# A nanobody against a periplasmic mercury ion-binding protein

The nanobody covers a mixed surface on its target, a periplasmic mercury ion-binding protein from Alphaproteobacteria. Acidic side chains lie along one part, beside a phenylalanine-bearing loop and an aromatic stretch at the end of a helix. All structures and binding effects here are computed estimates, and none has been tested by experiment.

Target sequence: MAAPQQARIEVSELFCPSCPLIAAQAVKSIDSVEIIEGDYDQDAETIVFLVSFDDAVTNAEEIADAPFEYGYPGRVLEMLTGS

Starting nanobody: QVQLVESGGGLVQAGGSLRLSCAASGRTDSIIYVGWFRQAQGKEREFVATIRIRKGNTYYTNSVKGRFTISRDDATNTVYLQMNSLKPEDTAIYYCAAIVNGHPFGPLAEEAYDYWGQGTQVTVSS

Computed backbone of the complex, before any changes:
Amino acid sequence: MAAPQQARIEVSELFCPSCPLIAAQAVKSIDSVEIIEGDYDQDAETIVFLVSFDDAVTNAEEIADAPFEYGYPGRVLEMLTGS
Amino acid sequence: QVQLVESGGGLVQAGGSLRLSCAASGRTDSIIYVGWFRQAQGKEREFVATIRIRKGNTYYTNSVKGRFTISRDDATNTVYLQMNSLKPEDTAIYYCAAIVNGHPFGPLAEEAYDYWGQGTQVTVSS
């Protein structure tokens, strides 16, 4: 079995109290994705998710694009090496 | 309790420029974002650009990046969309819209916007 890949995904413009929850739901909706942790910055109105995923099923860019469906900008901050 | 009025639309040749204005009135101190959406004949309305009023953050759809600039004038409660290097595919009715309330949608989605202007036609001829 291959080790899962990991990435940090930033989601922005979390201007409301429920916005971080919706961002998390959007990210979790992608097949094979697990959220390992979230680092919410209230002043910046951003959350950074550390996610794991199966690179045979999805990729970091697809995960970062998921929040756009709900109107939130997302981007890949970094890929982490899976070993 | 917010009213939005667009102006500045019209007919322009490809490669030309227009500046749209969105004048806000009413309880304007409650506005969180002002955004621009556009709807071409027979198409769904699409996001163009938005600005976070107090913080100044701006976002653009990919097809207008580098050509369109959203800005604001706090003194007049007016948001502008400067549209440069216009193309025929920019032809649409342009709507301004405002977010006032918290909502489970972000500012790139039209569902987040509580108040809408009447729209202004922009036509770009080849």
């Amino acid at each position: 079995m291959a080790a899962p890949q990991q990435a940090r995904i930033e989601v922005s413009e979390l201007f409301c109290p429920s916005c971080p929850l919706i961002a998390a739901q959007a990210v979790k909706s992608i097949d094979s994705v697990e959220i390992i942790e979230g680092d919410y910055d209230q002043d910046a109105e951003t959350i950074v998710f550390l996610v794991s995923f199966d690179d045979a099923v999805t990729n970091a860019e697809e995960i970062a694009d998921a929040p756009f469906e709900y109107g939130y900008p997302g981007r890949v901050l970094e890929m982490l090496t899976g070993s | 309790q917010v009213q939005l009025v667009e102006s500045g639309g019209g007919l322009v040749q490809a490669g030309g420029s227009l500046r749209l204005s969105c004048a806000a009135s009413g309880r304007t101190d409650s506005i969180i974002y002002v955004g621009w959406f556009r709807q071409a004949q027979g198409k769904e309305r699409e996001f163009v650009a938005t600005i976070r009023i107090r913080k100044g953050n701006t976002y653009y759809t990919n097809s207008v990046k580098g050509r369109f600039t959203i800005s604001r004038d706090d003194a007049t409660n007016t948001v502008y969309l400067q549209m440069n290097s216009l193309k025929p595919e920019d032809t649409a009715i342009y709507y301004c819209a405002a977010i006032v309330n918290g909502h489970p949608f972000g500012p790139l989605a039209e569902e987040a916007y509580d108040y809408w202007g009447q729209g202004t036609q922009v036509t770009v001829s080849s």

Numbering runs sequentially along each chain and follows no antibody scheme. At the start, the binder's CDR1 meets target E13 and F15, and CDR2 makes polar contacts with target E13, D43 and E45. CDR3 lies across target F15, I22 and the stretch from F68 to P73. Each mutant carries one change to the binder and is compared with the parent, the best design up to that point.

## 1. K55R

K to R at position 55, in CDR2, leaves predicted binding about the same. Like lysine, arginine forms a salt bridge with target E45 and a hydrogen bond to the backbone of target D43. It also packs against E45, to no evident benefit. Either long, positive side chain seems to suit this acidic patch, and the parent keeps K55.

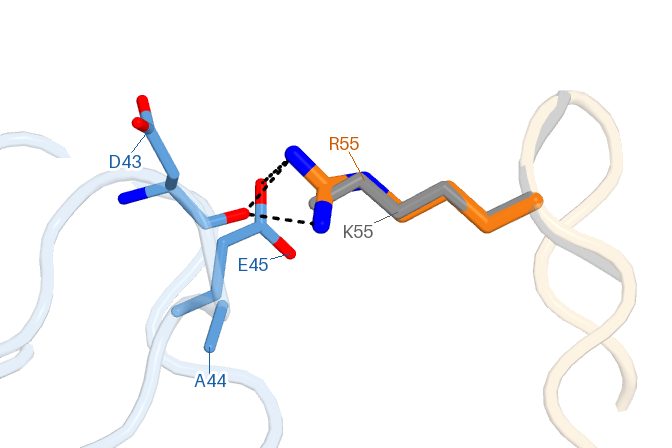
K to R at position 55 near target D43, A44 and E45, with the old side chain gray, the new one orange and target residues blue. Throughout, dashed lines are the polar contacts of just the one model drawn; the text follows the consensus of the predictions, so the two can differ.

## 2. G106V

G to V at position 106, in CDR3, is predicted to weaken binding sharply. The glycine's backbone hydrogen bonds to the backbone of target Y70, whereas the mutant has no reliably modeled position on the target. Such a close approach may leave no room for a side chain, so glycine stays.

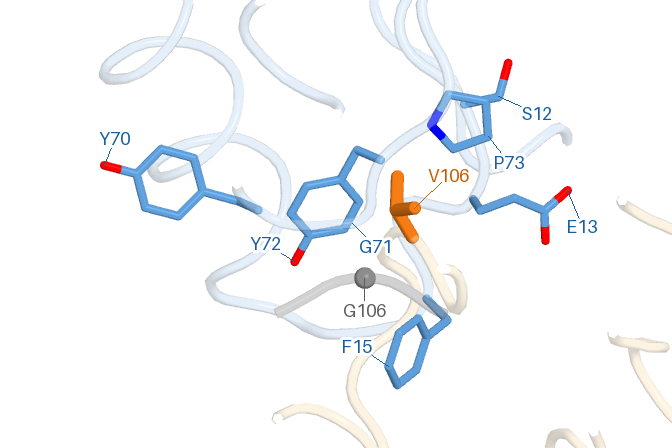
G to V at position 106, overlaid on the parent's pose, near target F15, Y70, G71 and Y72.

## 3. L108K

A large loss in predicted binding follows L to K at position 108. This CDR3 leucine rests against target F68, G71 and P73 and makes a backbone hydrogen bond with G71. The lysine mutant cannot be placed with confidence, plausibly because a charge is poorly suited to this nonpolar patch. The change is dropped.

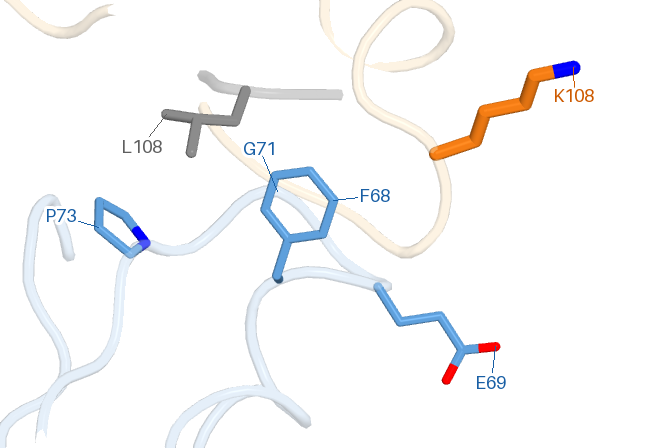
L to K at position 108, overlaid on the parent's pose, near target F68, E69, G71 and P73.

## 4. G102P

G to P at position 102, in CDR3, is predicted to strengthen binding. Glycine only grazes target F15 and C16, while proline packs against both. Elsewhere, binder R52 gains a salt bridge with target E13, and binder P107 loses its packing on target F15. The new ring probably helps by filling space and stiffening the loop. This mutant becomes the parent.

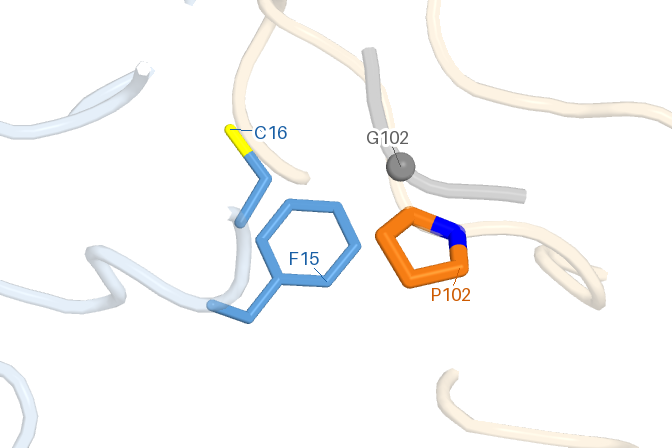
G to P at position 102, beside target F15 and C16.

## 5. L108N

With L to N at position 108, predicted binding is much weaker. Asparagine retains the backbone hydrogen bond to target G71 and the packing on target F68 and G71, but no longer reaches target P73. A polar amide is probably a poor substitute for leucine on this surface, and the parent is unchanged.

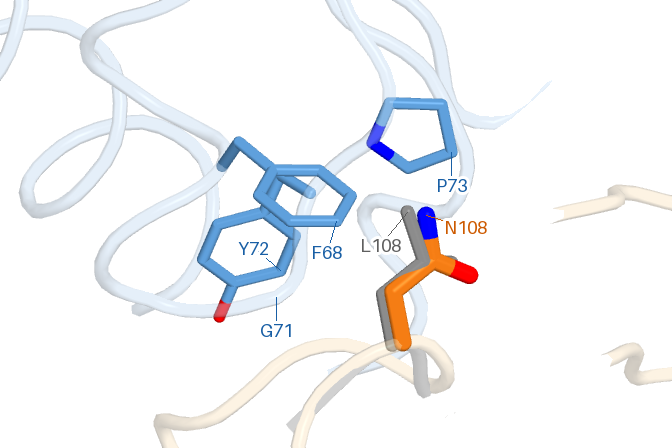
L to N at position 108, with target F68, G71, Y72 and P73.

## 6. F105I

F to I at position 105, in CDR3, is predicted to weaken binding greatly. Both side chains pack on target Y70, so the contacts do not explain the loss. One possibility is that isoleucine, which branches next to the backbone, disturbs the shape of the loop. F105 stays.

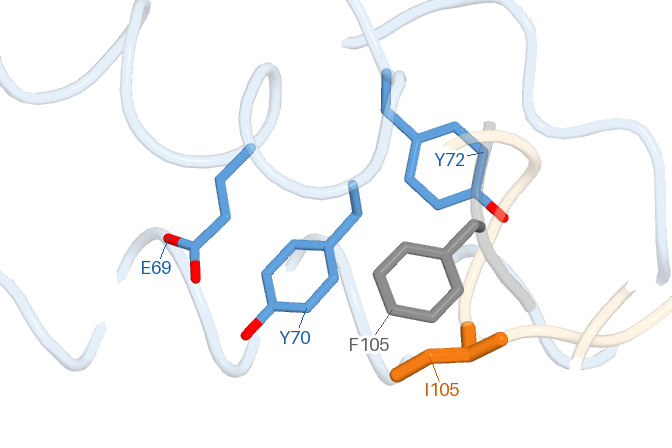
F to I at position 105, near target E69, Y70 and Y72.

## 7. Y33F

Changing Y to F at position 33, in CDR1, weakens predicted binding considerably. The ring still packs on target E13 and F15, but without the hydroxyl its hydrogen bond to E13 is gone. Binder I32 and I99 also lose contact with F15, though binder P107 regains it, and binder K55 loses its hydrogen bond to target D43. The hydroxyl appears to help seat the wider interface, and tyrosine is retained.

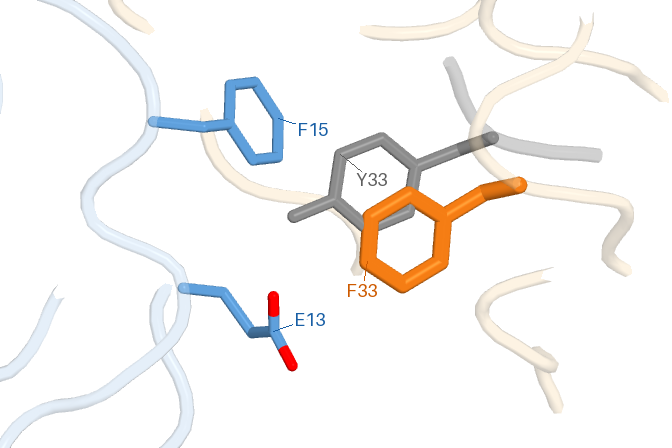
Y to F at position 33, beside target E13 and F15.

## 8. P107V

P to V at position 107, in CDR3, is expected to weaken binding severely. The parent's proline packs on target E13, while the valine mutant yields no trustworthy pose. Valine is similar in size and also nonpolar, which suggests that proline's constraint on the backbone matters. The change is discarded.

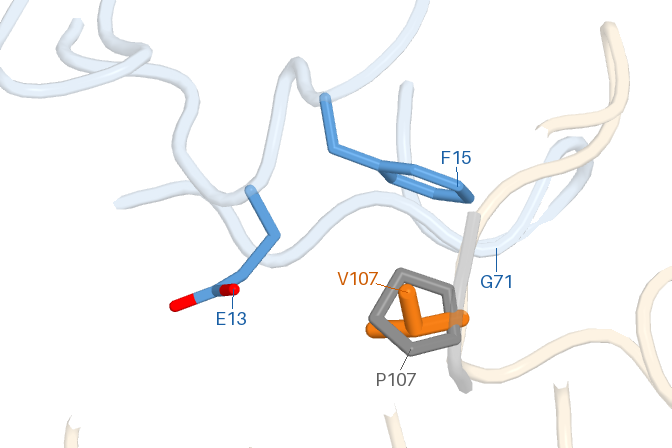
P to V at position 107, with target E13, F15 and G71.

## 9. P107I

Predicted binding falls steeply with P to I at position 107. Again, the proline that lies against target E13 is gone and the complex cannot be modeled confidently. A larger hydrophobic side chain does not seem to make up for the ring, so P107 remains.

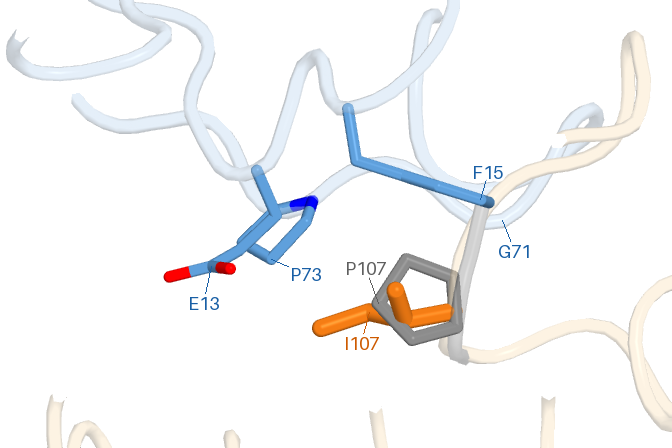
P to I at position 107, with target E13, F15, G71 and P73.

## 10. L108F

L to F at position 108 is predicted to weaken binding by a wide margin. Phenylalanine keeps all of leucine's contacts and adds packing on target Y72, but binder R52 loses its salt bridge with target E13. The contacts alone hardly account for so large a loss. The bulky ring may fit the patch awkwardly, and leucine is kept.

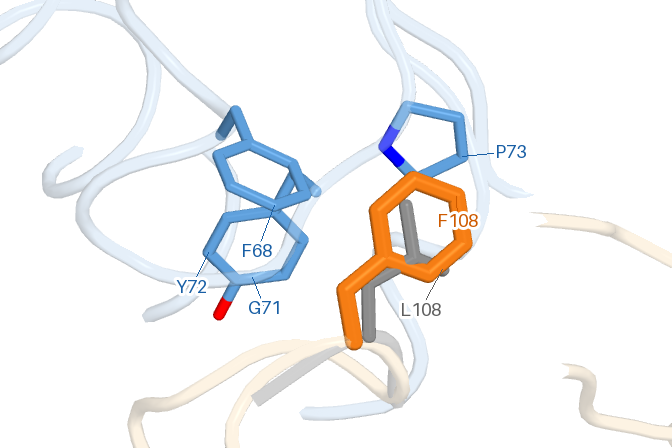
L to F at position 108, with target F68, G71, Y72 and P73.

## 11. G106S

For G to S at position 106, the prediction is far weaker binding. As with valine, no dependable pose emerges, leaving the backbone hydrogen bond to target Y70 in doubt. Since even a small side chain fares badly, the loop probably needs glycine's lack of bulk or the backbone angles it allows. The parent stands.

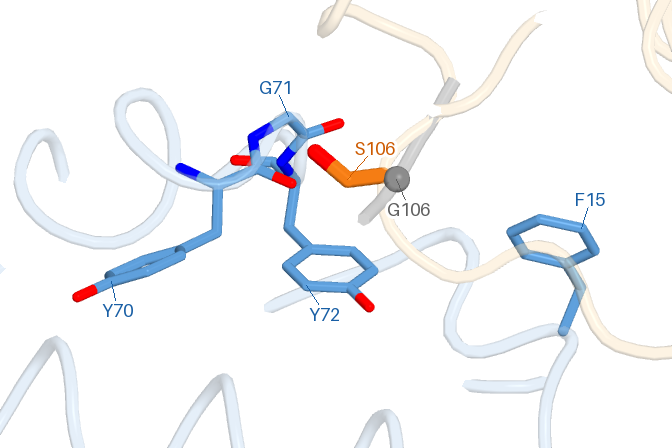
G to S at position 106, overlaid on the parent's pose, near target F15, Y70, G71 and Y72.

## 12. L108A

L to A at position 108 is predicted to weaken binding, though less than the earlier changes here. Alanine keeps the backbone hydrogen bond to target G71 and the packing on target F68 and G71, but loses target P73. Binder F47 now touches F68. A small nonpolar residue seems to underfill the patch, which may be less harmful than polarity or excess bulk. L108 stays.

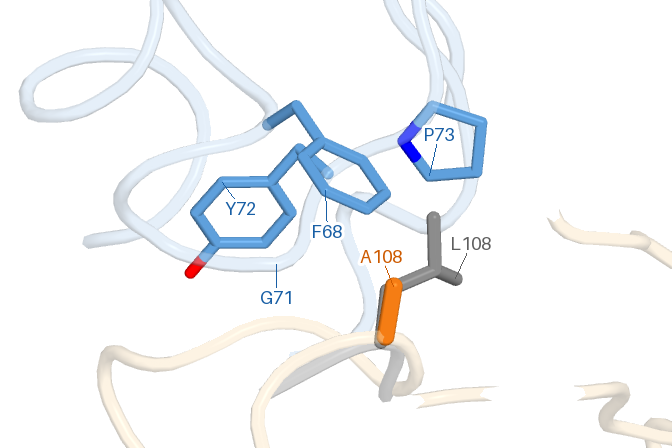
L to A at position 108, with target F68, G71, Y72 and P73.

## 13. Y33L

Y to L at position 33 brings a large drop in predicted binding. Leucine packs on target F15 but loses both the hydrogen bond and the packing with target E13. Binder I32 comes away from F15, and binder N57 no longer hydrogen bonds to E13. Together with the phenylalanine mutant, this suggests that nonpolar packing is not enough here, and the change is rejected.

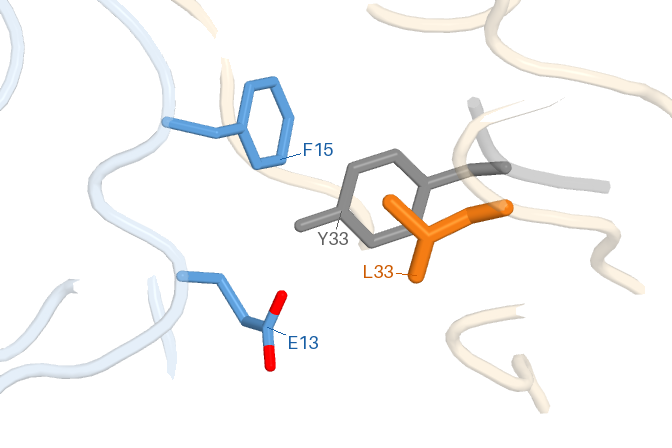
Y to L at position 33, beside target E13 and F15.

## 14. H103K

H to K at position 103, in CDR3, is predicted to strengthen binding. Both residues only brush target F15, C16, C19 and Y72, so direct contacts do not explain the gain. Nearby, the backbone hydrogen bond to target Y72 shifts from binder P104 to F105, and binder P107 packs on target F15 again. Binder R52 loses its salt bridge with target E13.

The loop may settle more favorably, or the positive charge may suit a target that is acidic overall. This mutant is the new parent, carrying P102 and K103.

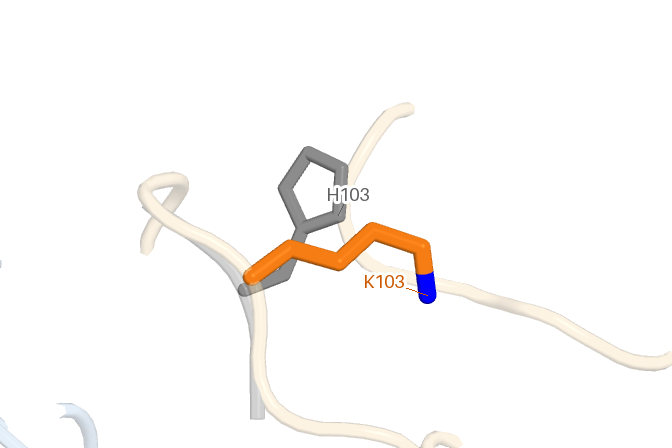
H to K at position 103, with no target residue near enough to be drawn.

## 15. I99A

Predicted binding weakens with I to A at position 99, in CDR3. Isoleucine packs on target F15, whereas alanine makes no lasting contact with the target. Binder P102 loses its packing on target C16 and binder P107 its packing on F15, although binder R52 regains the salt bridge with target E13. Isoleucine probably supports the nonpolar cluster around F15, and it is retained.

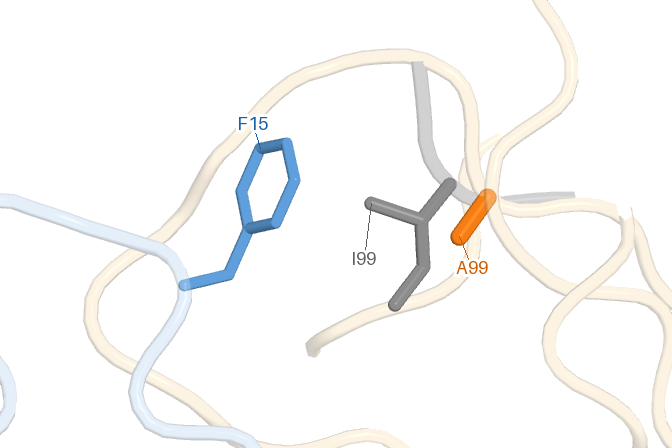
I to A at position 99, beside target F15.

## 16. F105Y

F to Y at position 105 makes little difference to predicted binding. Tyrosine preserves the packing on target Y70 and the backbone hydrogen bond to target Y72. Its hydroxyl finds no partner on the target, which fits the neutral result. The parent keeps F105.

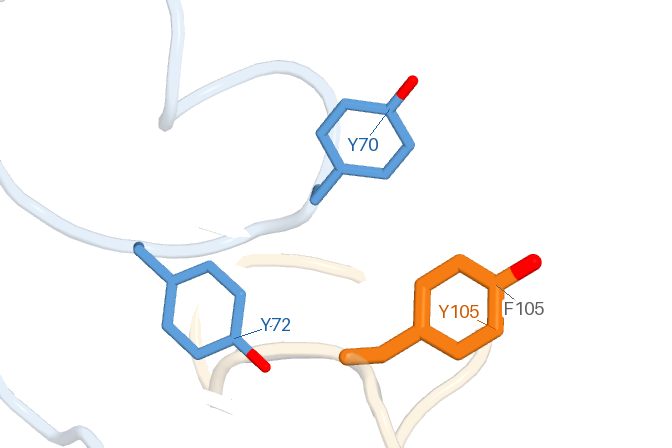
F to Y at position 105, with target Y70 and Y72.

## 17. R52P

R to P at position 52, in CDR2, is predicted to weaken binding. Arginine forms a salt bridge with target E45, while proline has no stable target contact. Binder K55 also loses its salt bridge with E45, and binder N57 its hydrogen bond to target E13. Proline removes a charge and may also distort the loop, so the change is not carried forward.

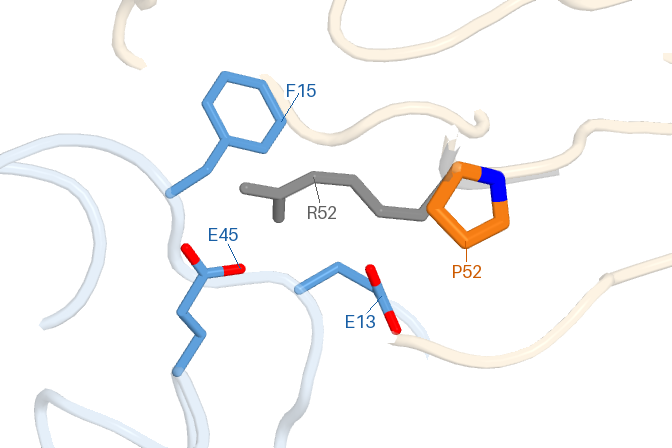
R to P at position 52, with target E13, F15 and E45.

## 18. F105P

With F to P at position 105, binding is predicted to strengthen. Proline gives up the packing on target Y70 and the backbone hydrogen bond to target Y72, and only skims these residues and target F15. Binder P104, however, gains packing on target C16.

Since isoleucine touches Y70 and fares badly, while either aromatic residue is tolerated, loop shape probably matters more here than contact with Y70. Proline may hold that shape more firmly. The change is kept.

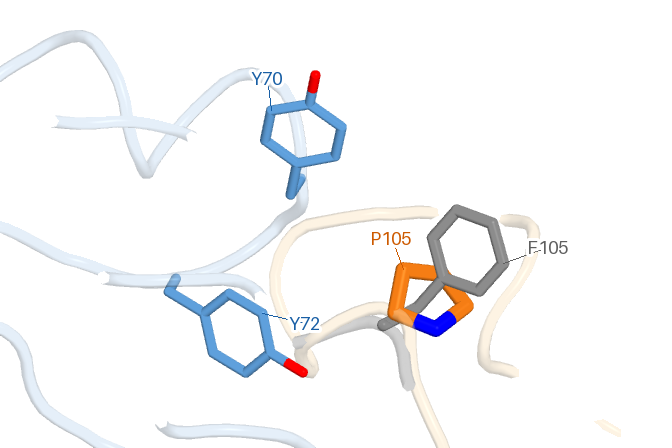
F to P at position 105, with target Y70 and Y72.

## The resulting design

The best design combines G to P at position 102, H to K at position 103 and F to P at position 105, all in CDR3. It is predicted to bind much more strongly than the starting nanobody, and its interface is modeled with confidence.

Final nanobody: QVQLVESGGGLVQAGGSLRLSCAASGRTDSIIYVGWFRQAQGKEREFVATIRIRKGNTYYTNSVKGRFTISRDDATNTVYLQMNSLKPEDTAIYYCAAIVNPKPPGPLAEEAYDYWGQGTQVTVSS

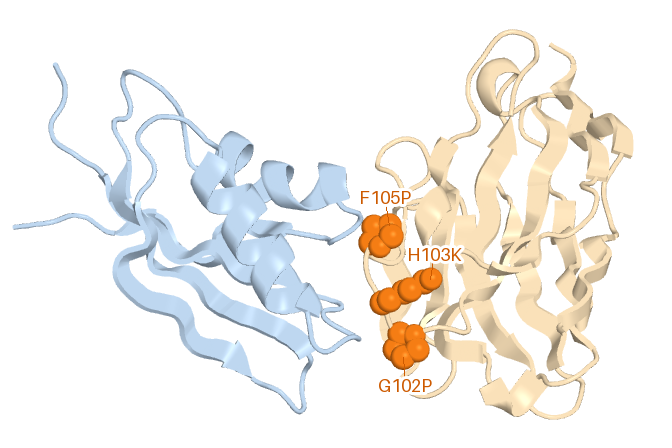
The whole final complex, with the target pale blue, the binder pale orange and the side chains that differ from the start as orange spheres.

## What this target wants from a binder

At the target's acidic residues, the predictions favor hydrogen-bond donors and positive charges. Binder Y33 needs its hydroxyl for target E13, which binder N57 and Y59 also engage. Target E45 pairs with arginine at binder position 52 and with lysine or arginine at 55.

Around target F15, C16 and I22, the models favor nonpolar packing, supplied by binder I32, Y33, I99, P102, P104 and P107. CDR3 appears to benefit from a constrained shape, with proline at 102, 105 and 107 and glycine at 106 against the backbone of target Y70. Lysine is preferred to histidine at 103, despite little direct contact. For the patch formed by target F68, G71 and P73, leucine at binder position 108 is the best fit tried.

The predictions argue against adding a side chain at binder position 106, replacing P107, removing the hydroxyl of Y33, shortening I99, or placing proline at 52 or isoleucine at 105. At 108, charged, polar and bulky aromatic residues are strongly disfavored, and alanine less so.